The target was the large ribosomal subunit protein bL9 from Salinispora arenicola, a component of the bacterial ribosome.

Target sequence: MKIILTQEVSGLGAPGDIVEVKNGYGRNYLLPQGFAIAWTKGAEKQVTLIKRARSAREIRDLGHANEVKGQLEGLKVTLKARAGDGGRLFGSVTAAEIVAAVKAAGGPTLDRRRLELPSHIKSIGSYPVRIKLHPEVTAAFDLSVVQG

The starting binder was a 94-residue minibinder: GSERLVKKIYALIERVIKTGDFSEENIKEVVDLALSVLKEAYKDKEAEEMPKEFIEKLKNRLFKALEEGAIDELEDALIELMAIVVNFAEKAEQ

The site ran along a target helix bearing nonpolar V47 and I50, followed by basic R54 and R57, and extended onto neighboring strands and loops around I4, T6, P15 and I37. The binder faced it mainly with helices 1 and 4. All structures and binding outcomes reported here were computed, and none was measured experimentally.

## Design 1: I79Y

I79Y was predicted to bind far worse than the starting binder. In binder helix 4, I79 had packed against target V47, I50 and K51, whereas the tyrosine variant could not be placed reliably on the target. The larger ring probably did not fit this space.

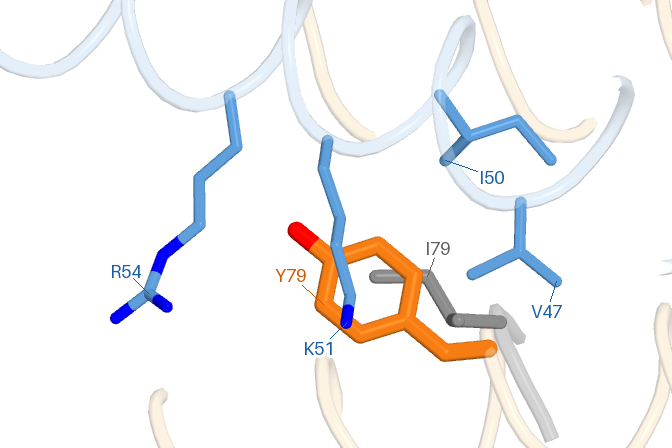
I79Y near target V47, I50, K51 and R54, with the old side chain in gray, the new one in orange and target residues in blue. Only one of the repeated predictions is pictured each time, with dashes for its possible hydrogen bonds; only those that persist from model to model count as bonds in the text.

## Design 2: E90R

E90R was predicted to weaken binding. Late in helix 4, both glutamate and arginine packed against and hydrogen-bonded to target T40, and arginine also reached target G42. These contacts did not explain the decline.

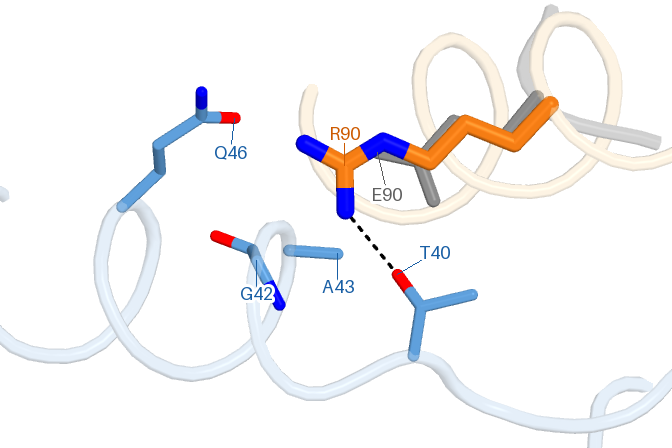
E90R with target T40, G42, A43 and Q46.

## Design 3: F88V

F88V underperformed in silico. The helix 4 phenylalanine had rested on target T6 and I37, but valine made no consistent contact, probably because it was too short. Nearby contacts rearranged, with binder N87 leaving target I4 and binder K91 leaving target I37. The starting binder remained the working design.

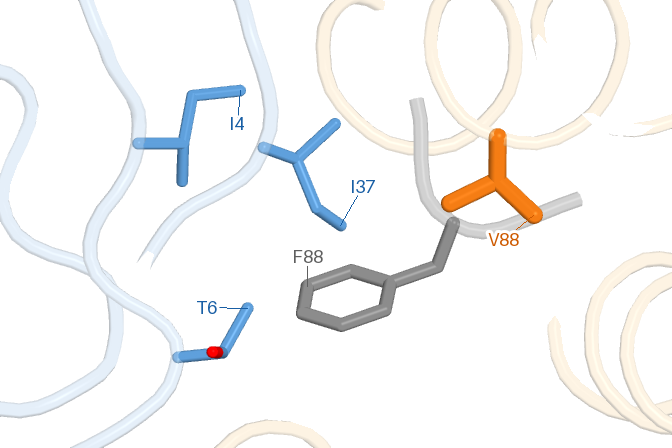
F88V with target I4, T6 and I37.

## Design 4: E14L

E14L was predicted to bind better and became the working design. In helix 1, glutamate had only grazed target A53, whereas leucine packed against target I50. Binder K18 also gained contact with target A53, although binder I79 lost target V47. A nonpolar side chain plausibly covered the hydrophobic face of the target helix better than a carboxylate.

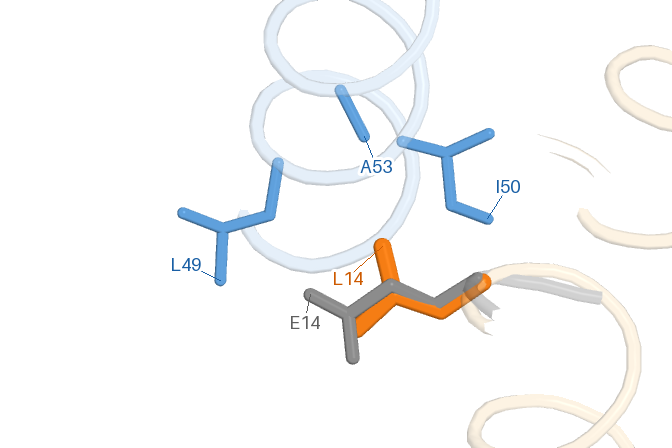
E14L with target L49, I50 and A53.

## Design 5: I17V, D21K, M50K

Together, I17V, D21K and M50K were computed to be strongly unfavorable and were discarded. In helix 1, V17 kept the isoleucine's contacts with target A53, R54 and R57 and added target I50. Binder loop position 21 stayed off the interface, and loop position 50 went from no stable contact to brushing target G34. Binder F22 lost target R57, and binder N87 lost target I4 and W39. The added lysines may have been unwelcome near a basic target, but no substitution was isolated.

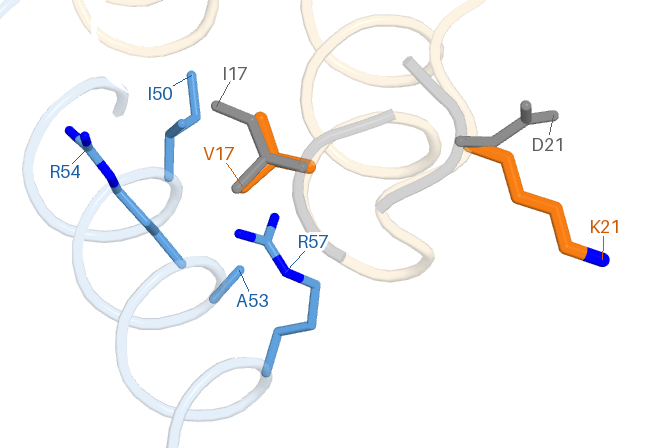
I17V and D21K with target I50, A53, R54 and R57.

## Design 6: L14E, A83V, E90Y

The combination of L14E, A83V and E90Y was predicted to weaken binding greatly. Binder L14 had packed against target I50, binder A83 against target W39, and binder E90 had hydrogen-bonded to target T40. The variant gave no dependable binding geometry. Undoing the leucine from design 4 probably contributed, although the helix 4 substitutions could not be assessed separately.

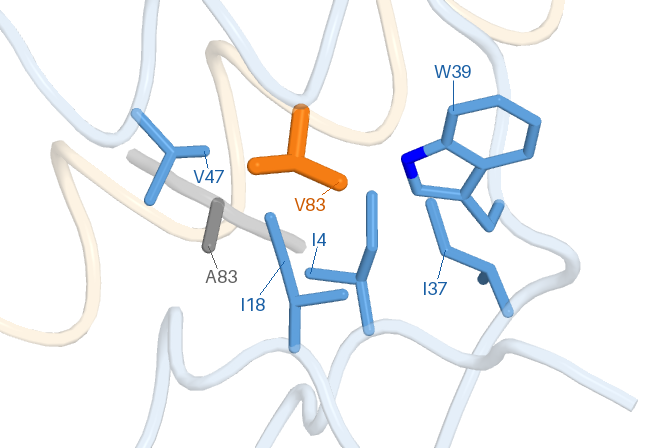
A83V with target I4, I18, I37, W39 and V47.

## Design 7: Y10F, A11K, A83L

Y10F, A11K and A83L jointly outperformed the working design in silico, and all were carried forward. In helix 1, F10 retained the tyrosine's contacts with target Q46 and I50 and added L49, while position 11 remained away from the target. In helix 4, replacing alanine with leucine exchanged contact with target W39 for packing against I4, T6 and I37. Binder D76 and I79 gained target P15 and binder E80 gained target T6, while some other packing was lost. Fuller nonpolar coverage was a plausible cause, though no single substitution could be credited.

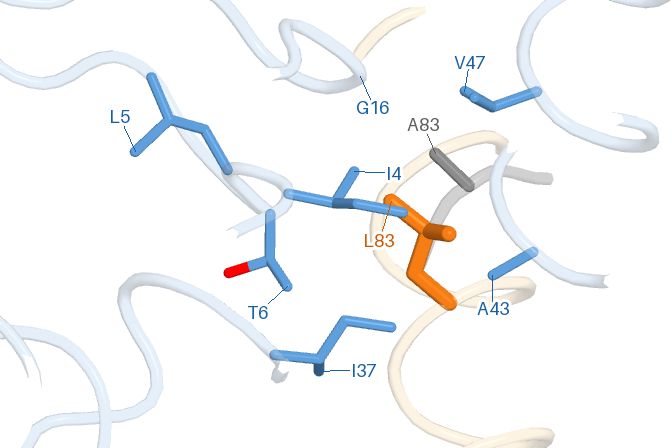
A83L with target I4, L5, T6, G16, I37, A43 and V47.

## Design 8: E75P

E75P was predicted to be highly deleterious. Binder E75 had formed salt bridges with target R54 and R57, and with proline the position of the binder became uncertain. Proline removed the negative charge and, lacking a backbone amide hydrogen, probably also distorted helix 4.

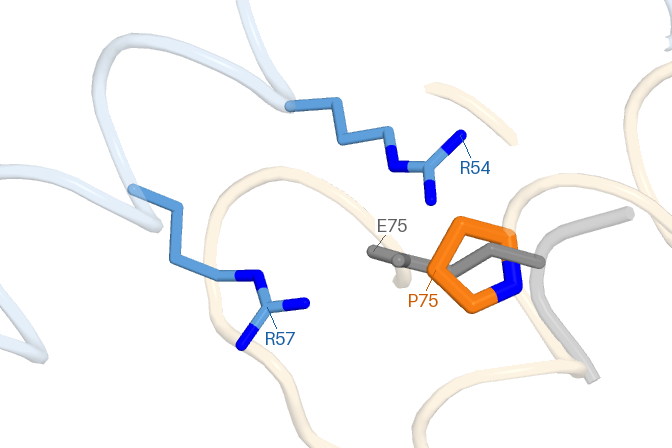
E75P with target R54 and R57.

## Design 9: F10A, I17R, D72E, E80P

With F10A, I17R, D72E and E80P, the binder was predicted to bind much worse. Binder F10 and I17 had packed along the target helix, binder D72 had paired with target R54, and binder E80 had touched target T6. No reliable complex emerged. Loss of the aromatic ring, an arginine facing target arginines and a proline within helix 4 were all possible causes.

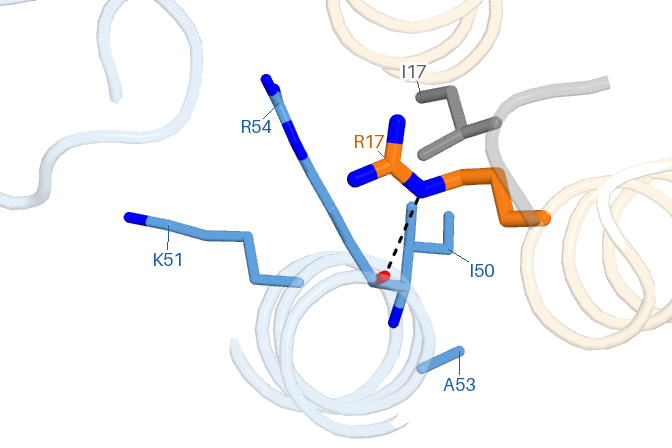
I17R with target I50, K51, A53 and R54.

## Design 10: E80D

E80D was computed to be strongly unfavorable despite preserving charge. Glutamate in helix 4 had packed against target T6, whereas aspartate made only marginal contact with target I18. Binder D76 and I79 lost target P15 and binder L83 lost target T6, while I79 moved toward target V47 and K51. The longer side chain may have helped seat helix 4 against the target's strands and loops.

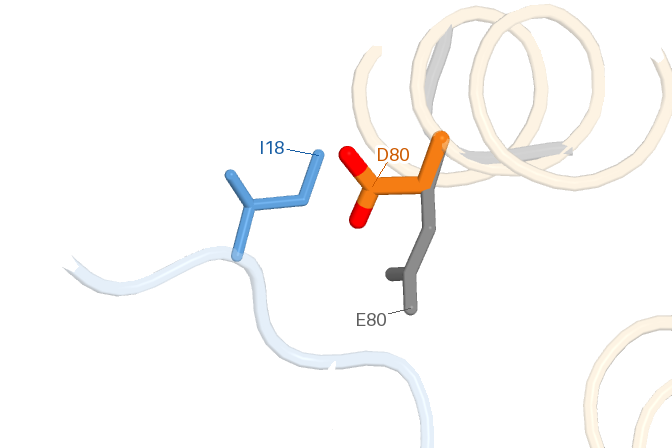
E80D near target I18, with the old binder superimposed on the new pose.

## Design 11: E75Y

E75Y was predicted to bind worse. Tyrosine still packed against target R54 but could not reproduce the glutamate's salt bridges with R54 and R57. Binder F22 also lost target R57, and binder D72 lost its backbone hydrogen bond to target R54. Together with design 8, this suggested that position 75 benefited from negative charge.

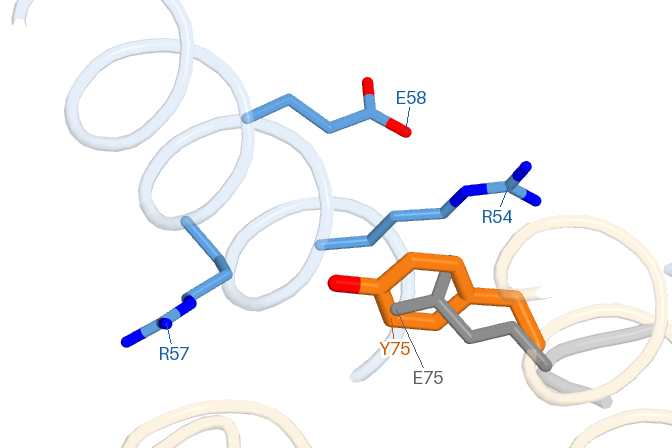
E75Y with target R54, R57 and E58.

## Design 12: D72K

D72K was predicted to be roughly neutral and was not retained. The helix 4 aspartate had formed a salt bridge with target R54 while lying near the acidic target E58. Lysine kept the backbone hydrogen bond but placed a positive charge beside R54. Losing the salt bridge may have been offset by relieving repulsion from E58.

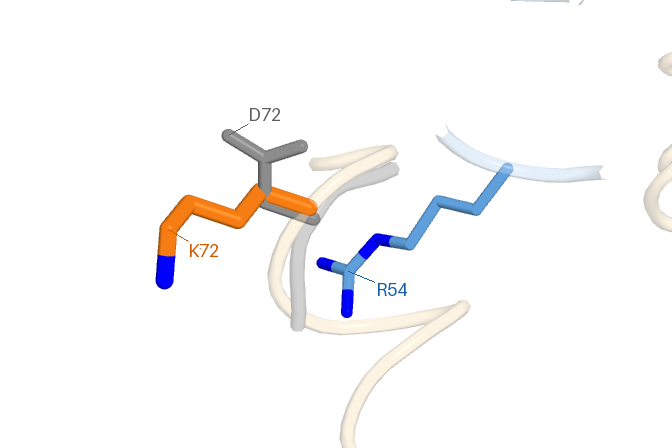
D72K with target R54.

## Design 13: I17V, K18A, E48Q, E75D

I17V, K18A, E48Q and E75D were together predicted to strengthen binding, giving a new working design. Binder V17 again added target I50 to the isoleucine's contacts, and binder A18 kept the lysine's backbone hydrogen bond to target R60. Binder loop position 48 had no lasting contact before or after. Binder D75 preserved the salt bridges with target R54 and R57, although it lay close to E58. Binder I13 regained target I50, while binder D72 lost its backbone hydrogen bond to target R54.

Better packing around target I50 may have helped, but the contributions were not separable. Because I17V also appeared in design 5, its value remained unresolved.

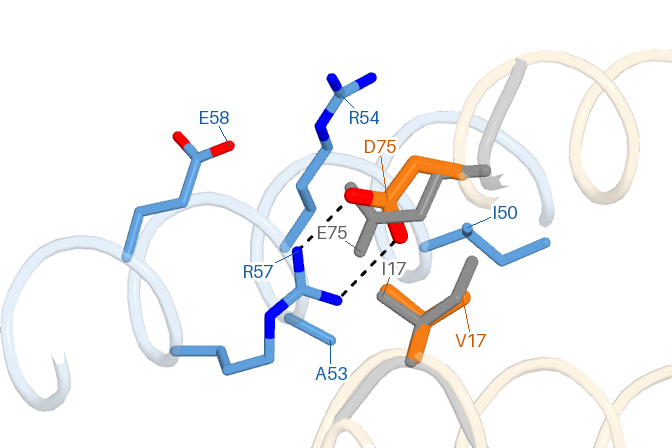
I17V and E75D with target I50, A53, R54, R57 and E58.

## Design 14: A18P

A18P underperformed the working design in silico. Proline kept the alanine's backbone hydrogen bond to target R60 and added packing against target A53, but binder V17 lost target I50. The rigid ring may have perturbed the end of helix 1.

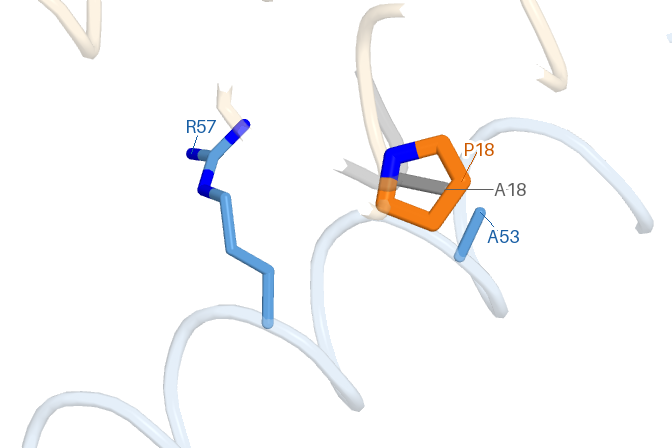
A18P with target A53 and R57.

## Design 15: I13T

I13T was computed to be unfavorable. Both residues packed against target I50 from helix 1, and binder M82 gained target Q46, so no lost contact accounted for the result. The smaller, polar threonine was probably a poorer partner for this hydrophobic surface.

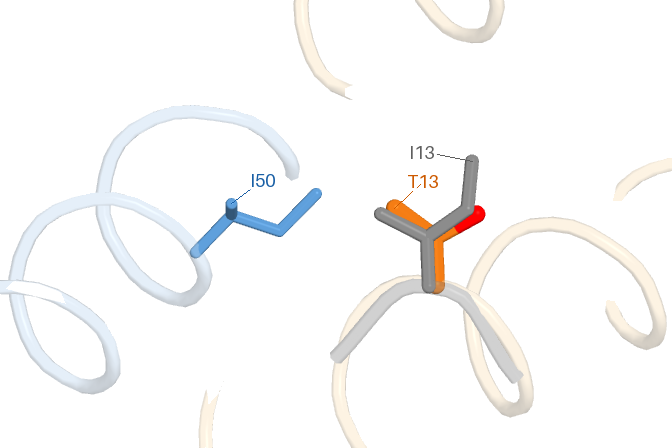
I13T with target I50.

## Final design and target preferences

Design 13 was the best overall. It was predicted to bind far better than the starting binder, with a confidently modelled interface, and carried Y10F, A11K, E14L, I17V, K18A, E48Q, E75D and A83L.

Final sequence: GSERLVKKIFKLILRVVATGDFSEENIKEVVDLALSVLKEAYKDKEAQEMPKEFIEKLKNRLFKALEEGAIDELDDALIELMLIVVNFAEKAEQ

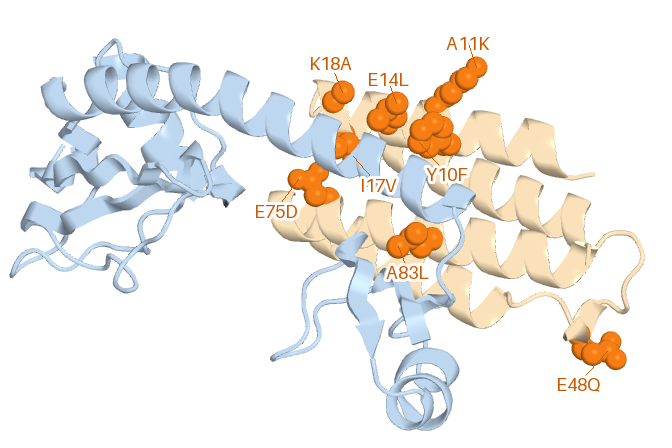
The final complex, with the target in pale blue, the binder in pale orange and side chains that differ from the start as orange spheres.

The predictions favored a nonpolar surface around target I50, formed by binder F10, I13, L14, V17, I79 and M82. Single substitutions supported leucine over glutamate at 14, isoleucine over threonine at 13 and isoleucine over tyrosine at 79. Binder L83 extended this surface to target I4, T6, I37 and V47, although it was introduced only in combination. Phenylalanine was preferred to valine at binder position 88, and glutamate to arginine at 90, though neither position showed a steady contact in the final complex.

At target R54 and R57, the predictions favored an acidic side chain at binder position 75, accompanied by D76, while the charge at 72 mattered little. Binder position 80 favored glutamate, which reached target T6 and Q7, over the shorter aspartate. The changes to avoid were polar groups or excess bulk against the hydrophobic patch, loss of the acid at 75, shortening at 80 and proline in the interface helices.